Designing a minibinder against an FkbM domain protein

The target is a methyltransferase FkbM domain-containing protein from Sphingomonadales.

Target sequence: MVAAEYYDIWRLLSYPRSDNEADIRGLCRSHYLGDHDALCRVLGRYKMFVDTRDIGIASHLMMDGFWEMWVTEAMLRSVRRGSVVLDVGANLGYFTLLLADLTGPEGRVLSFEPNPRLAGLLDKSLQVNGFAGFTDLHRLALGAGESELRLEVQDSSPGGGRILLPGAGRSGNTTSETVVPVRRLDTIEHALAAEFIKIDVEGFEQQVWHGMTGILKQKRPLTIFMEFTVQRYDDPRGFLDEVLAYGFSLEIVHPIDGIRPIGREDIFAMPHNIDHMLVFRR

Starting binder sequence: MKKSDEEIDRIILRLFDDPRERLAAFIIFHQIYGGKSFDELEEELKKFFEKMPLFRRVFEKFRDYVESR

Every structure and outcome here is computed, and none comes from a binding experiment.

Trial 1. The starting binder has no reliably modelled position on the target, so its contacts are unknown. What does Arg20Trp/Leu23Gln/Gln31Asn/Ile32Leu, all in its second helix, do?

Prediction: Computed binding goes down, and the starting design stays. The variant has no dependable placement either, so contacts cannot explain the result.

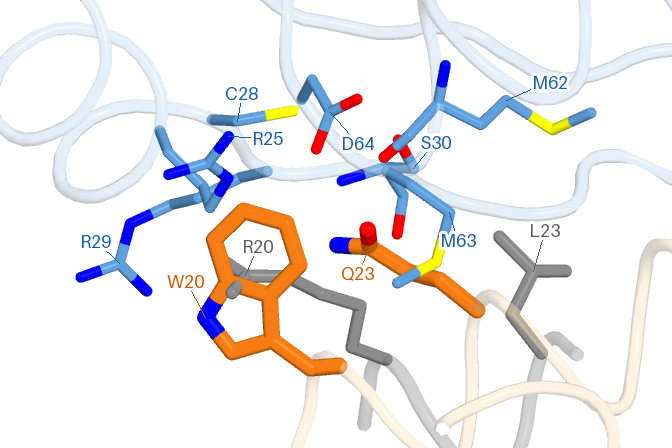
Binder changes Arg20Trp/Leu23Gln, with old side chains in gray, new ones in orange, and target residues including Arg25, Ser30, Met62 and Met63 in blue. In every panel, a dashed line is a polar contact in that particular model; the text goes by what most predictions agree on, which may be fewer bonds.

Trial 2. Binder Lys51, in the third helix, likewise has no known partner. What follows from reversing its charge with Lys51Glu?

Prediction: The change is expected to help, and it is carried forward. The binder now takes a defined position, with Glu51 just grazing target His60. An acid may suit that histidine better than a lysine does, though so faint a contact explains little.

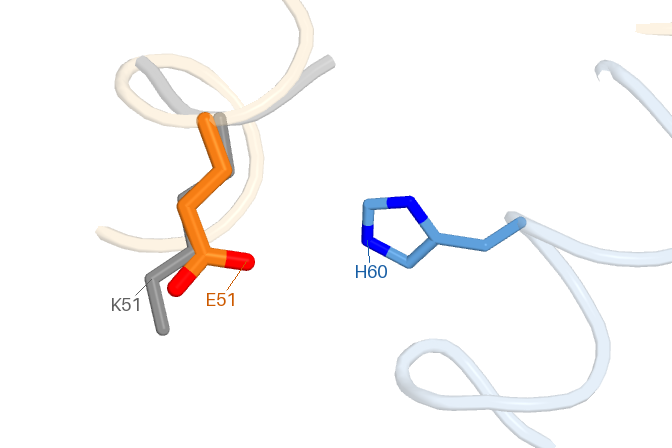
Binder change Lys51Glu with target His60.

Trial 3. In the binder's second helix, Ile27 rests against target Met62. What happens when Ile27Ala shortens it?

Prediction: Computed binding goes up, making this the best design so far. The binder shifts, and Ala27 lies against target Ile55 while its backbone hydrogen-bonds to that of target Thr52. Binder Asp5 gains a hydrogen bond to target His36, and binder Leu23 meets target Ser30. In exchange, binder Arg20 leaves target Arg25 and Met63, and binder Gln31 leaves target Tyr32. The small side chain probably lets the two backbones approach.

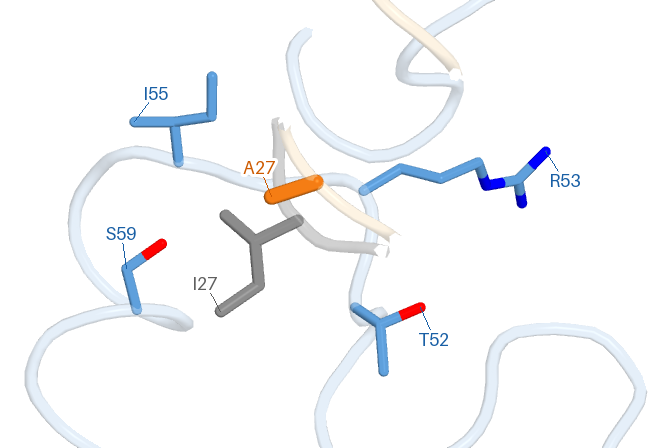
Binder change Ile27Ala, with the old binder laid onto the new pose, and target Thr52, Arg53, Ile55 and Ser59.

Trial 4. Met52, in a binder loop, lies against target His60 and Met63. How does a shorter, polar side chain fare in Met52Asn?

Prediction: Modelled binding is greatly reduced, so Met52 stays. Asn52 only brushes target Asp64. Binder Gln31 gains a hydrogen bond to the backbone of target Ser156, but binder Ala27 loses its bond to target Thr52, and binder Leu54 parts from target Met63. This patch seems to need nonpolar surface that asparagine cannot supply.

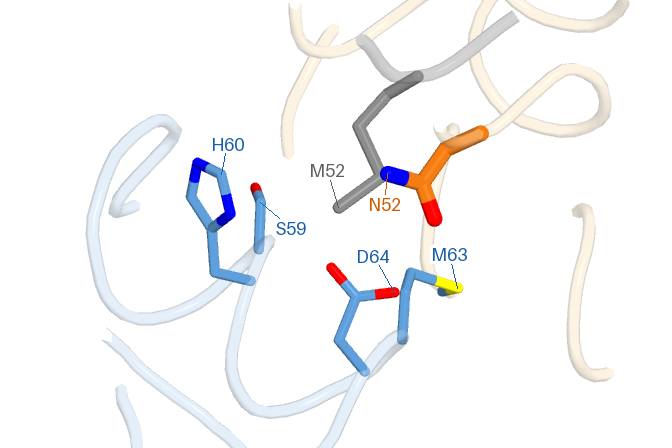
Binder change Met52Asn with target Ser59, His60, Met63 and Asp64.

Trial 5. Phe55, in the binder's fourth helix, covers target Ser59 and Met63. What comes of exchanging its ring for a small branched group with Phe55Val?

Prediction: This is expected to hurt badly and is dropped. The binder can no longer be placed with confidence. Valine is hydrophobic too, but probably too short to fill the ring's space.

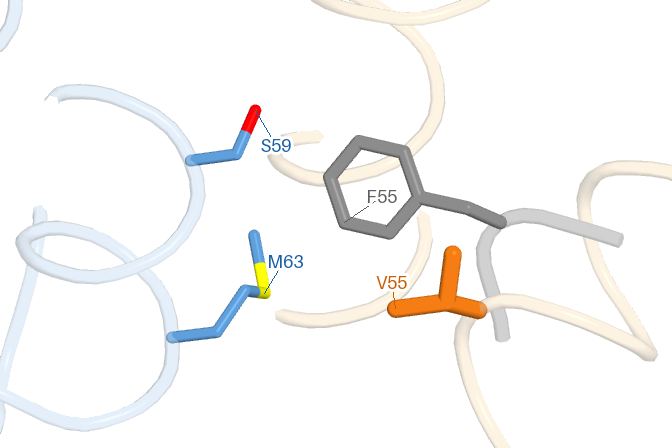
Binder change Phe55Val with target Ser59 and Met63.

Trial 6. With binder Phe55 still against target Ser59 and Met63, what comes of adding a hydroxyl with Phe55Tyr?

Prediction: Computed binding goes up sharply, and Tyr55 is kept. It preserves both contacts and adds a hydrogen bond to target Ser59. A ring that also offers the serine a polar partner likely explains the gain, which comes even though binder His30 loses target His36 and binder Gln31 loses target Arg53 and Ile55.

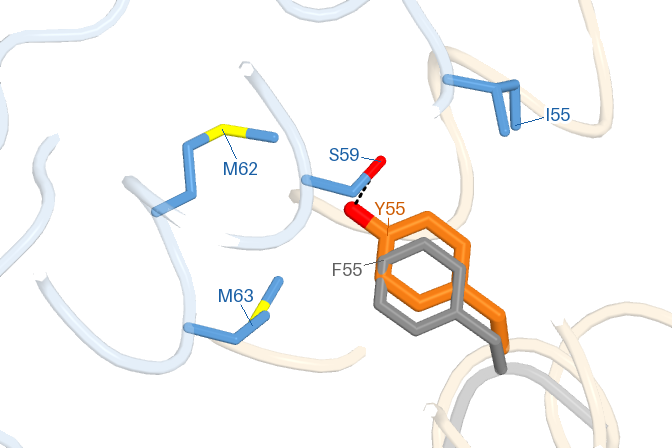
Binder change Phe55Tyr with target Ile55, Ser59, Met62 and Met63.

Trial 7. Asp5, in the binder's first helix, hydrogen-bonds to target His36. What is the effect of Asp5Ser?

Prediction: Expected binding falls steeply, and Asp5 remains. The variant has no trustworthy placement. Serine, shorter and uncharged, presumably cannot hold the histidine as the carboxylate does.

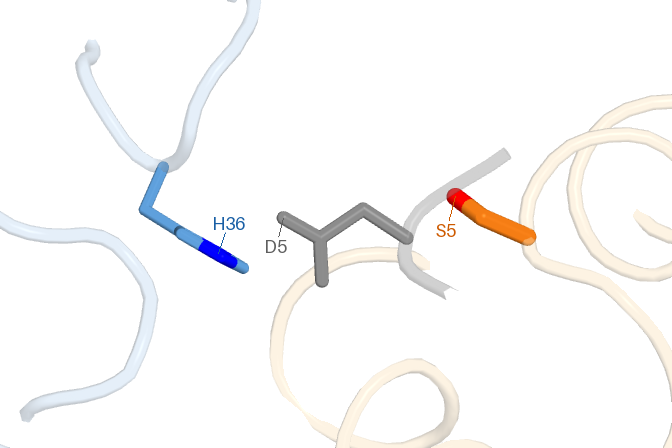
Binder change Asp5Ser with target His36.

Trial 8. Leu23, in the binder's second helix, nestles among target Ser30, Tyr32 and Met62. What happens when Leu23Ala shortens it?

Prediction: The change is expected to hurt a great deal and is set aside. No clear binding position survives. Leucine probably fills the space among these target residues, where a lone methyl group would leave a gap.

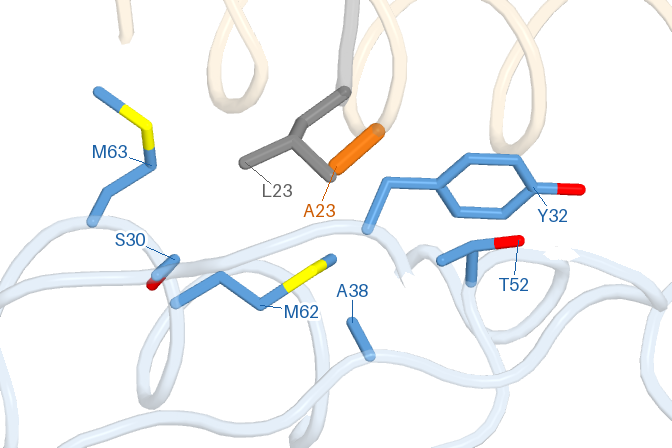
Binder change Leu23Ala with target residues including Ser30, Tyr32 and Met62.

Trial 9. Binder Ala27 bonds to the backbone of target Thr52 and touches target Arg53 and Ile55, while binder Tyr55 engages target Ser59 and Met63. Phe29 and Ile32, in the binder's second helix, have no lasting target contacts. How does Ala27Ser/Phe29Lys/Ile32Leu/Tyr55Phe fare?

Prediction: Computed binding drops far below that of the best design so far, the placement becomes uncertain, and none of the changes is kept. Removing the tyrosine hydroxyl plausibly contributes, given trial 6, but the shares of the four changes cannot be separated.

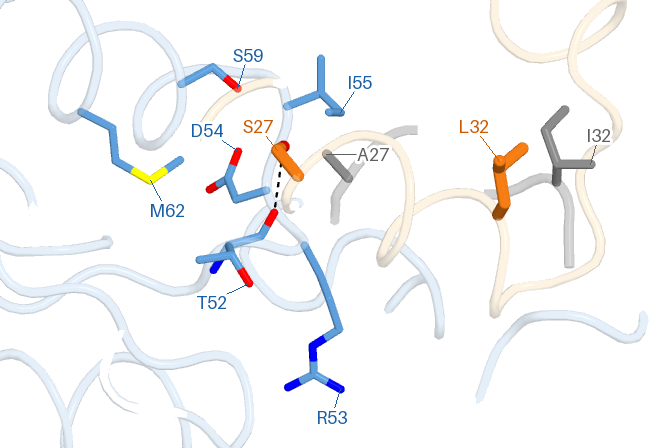
Binder changes Ala27Ser/Ile32Leu with target residues including Thr52, Arg53 and Ile55.

Trial 10. Gly34, in the binder's second helix, lies just within reach of target Ser156 and Thr174. What does giving it a side chain with Gly34Leu do?

Prediction: Modelled binding is reduced, so the glycine stays. Leu34 leans on target Ser156, and binder Gln31 hydrogen-bonds to the same serine, but the backbone bond between binder Ala27 and target Thr52 disappears. The added bulk may nudge the helix away from a more valuable contact.

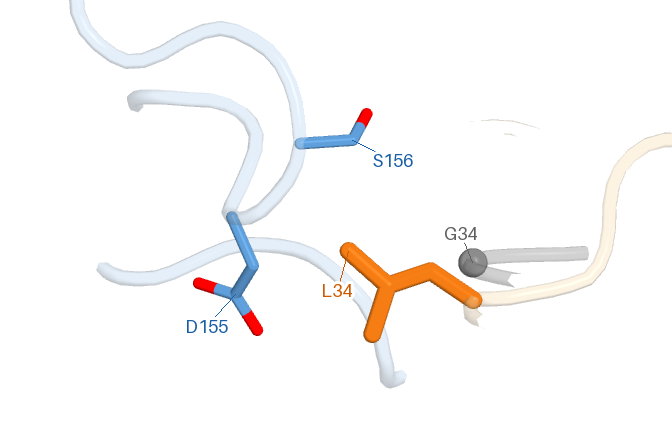
Binder change Gly34Leu with target Asp155 and Ser156.

Trial 11. Binder Met52 still sits on target His60 and Met63. What if Met52Phe puts a ring there?

Prediction: Computed binding goes down, and the change is discarded. Phe52 keeps both contacts and reaches target Asp64, and binder Phe48 meets target His60. However, binder Glu51 now lies near target Asp64. Repulsion between these acids, or an awkward fit of the rigid ring, may outweigh the added contact.

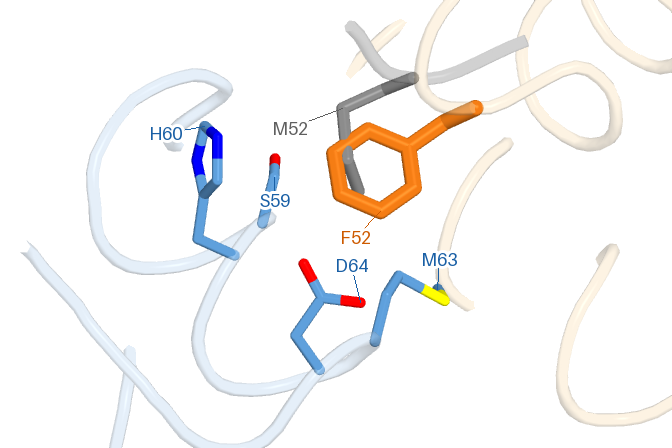
Binder change Met52Phe with target Ser59, His60, Met63 and Asp64.

Trial 12. What if Met52Leu replaces that same methionine, on target His60 and Met63, with a branched chain?

Prediction: Leucine is expected to help, and it joins the best design so far. It fits against target Ser59 as well as His60 and Met63, and binder Gln31 regains target Ile55. Taken with asparagine and phenylalanine, this suggests that the site prefers a medium-sized aliphatic group.

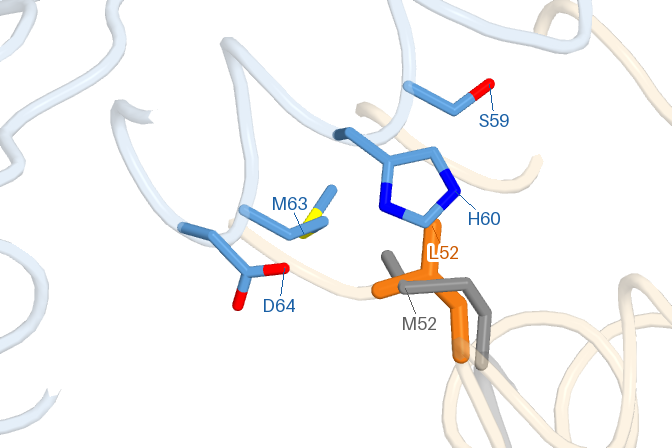
Binder change Met52Leu with target Ser59, His60, Met63 and Asp64.

Trial 13. Binder Asp5 hydrogen-bonds to target His36, and binder Glu51 by now does the same with target His60. Binder Leu23 touches target Ser30, Tyr32 and Met62, and Phe48, in the binder's third helix, covers target Ile55 and Ser59. What results from Asp5Glu/Leu23Asp/Phe48Trp/Glu51Ala?

Prediction: Expected binding is much reduced, with no reliable placement, and the set is dropped. Putting a charge into leucine's largely nonpolar surroundings could be costly, but all four changes alter interface residues, so none can be singled out.

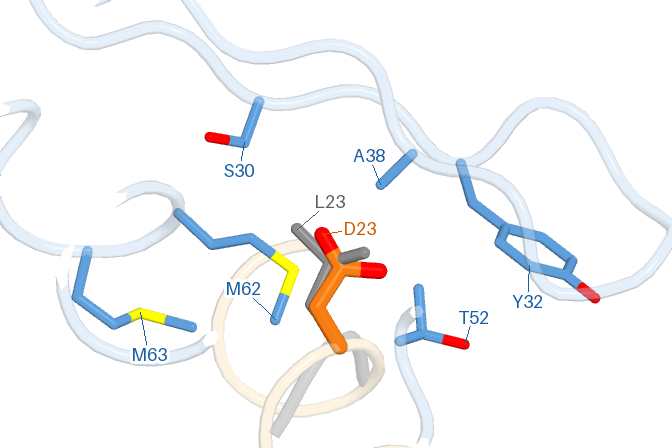
Binder change Leu23Asp, with the variant laid onto the earlier design's pose, and target residues including Ser30, Tyr32 and Met62.

Trial 14. Leu54, in the binder's fourth helix, touches target Met63. Binder Asp9, Phe29 and Lys47, in the first, second and third helices respectively, have no consistent target partners. What results from Asp9Glu/Phe29Leu/Lys47Glu/Leu54Ile?

Prediction: Modelled binding is improved, and all four changes are kept. Ile54 stays on target Met63, Glu9 grazes target Tyr32, and Leu29 and Glu47 find no steady partner. Binder Gln31 loses target Ile55. These contacts do not explain the gain or tie it to one change.

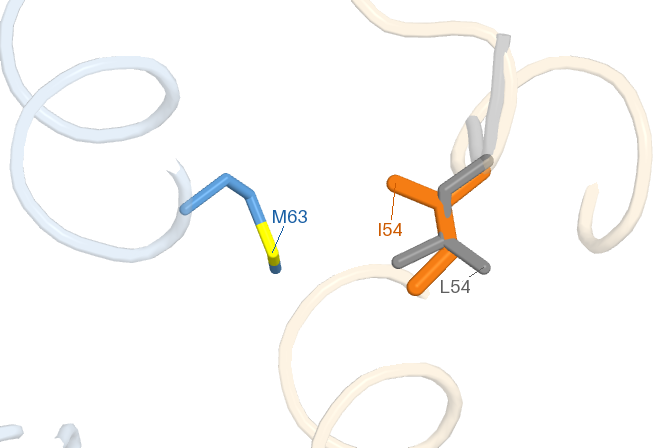
Binder change Leu54Ile with target Met63.

The best design overall carries Asp9Glu/Ile27Ala/Phe29Leu/Lys47Glu/Lys51Glu/Met52Leu/Leu54Ile/Phe55Tyr. Its predicted binding is far better than the starting design's, and its interface is modelled with confidence.

Final binder sequence: MKKSDEEIERIILRLFDDPRERLAAFAILHQIYGGKSFDELEEELKEFFEELPIYRRVFEKFRDYVESR

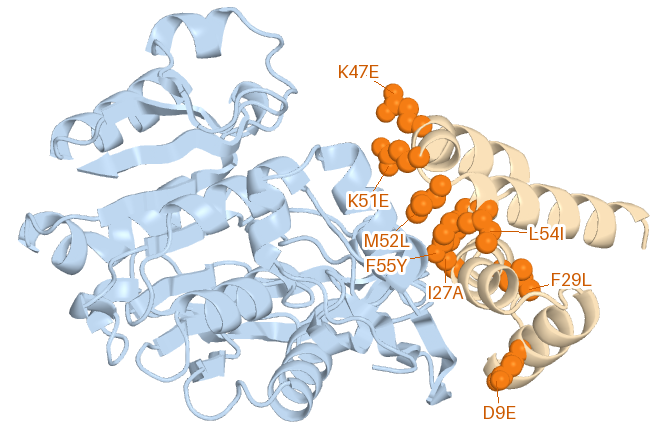
The whole final complex, with the target in pale blue, the binder in pale orange, and side chains that differ from the start as orange spheres.

What, then, does this target want from a binder? Along the target's helical patch of Ser59, His60 and Met63, the predictions favor a binder with tyrosine at 55 for both packing and hydrogen bonding, a medium aliphatic residue such as leucine at 52, and glutamate at 51. Binder Ile54 and Arg20 also rest on target Met63, with the arginine bonding to its backbone.

At the target loop from Thr52 to Ile55, they favor a small residue, alanine, at binder position 27, where the backbones meet. Binder Phe26, His30, Leu45 and Phe48 pack around this loop, though none is tested alone. They also favor leucine at binder position 23, against target Ser30, Tyr32 and Met62, and aspartate at binder position 5, facing target His36.

The predictions argue against shrinking binder positions 5, 23 or 55, placing a small polar group or an aromatic ring at 52, and adding bulk at 34, even where such a change brings new contacts.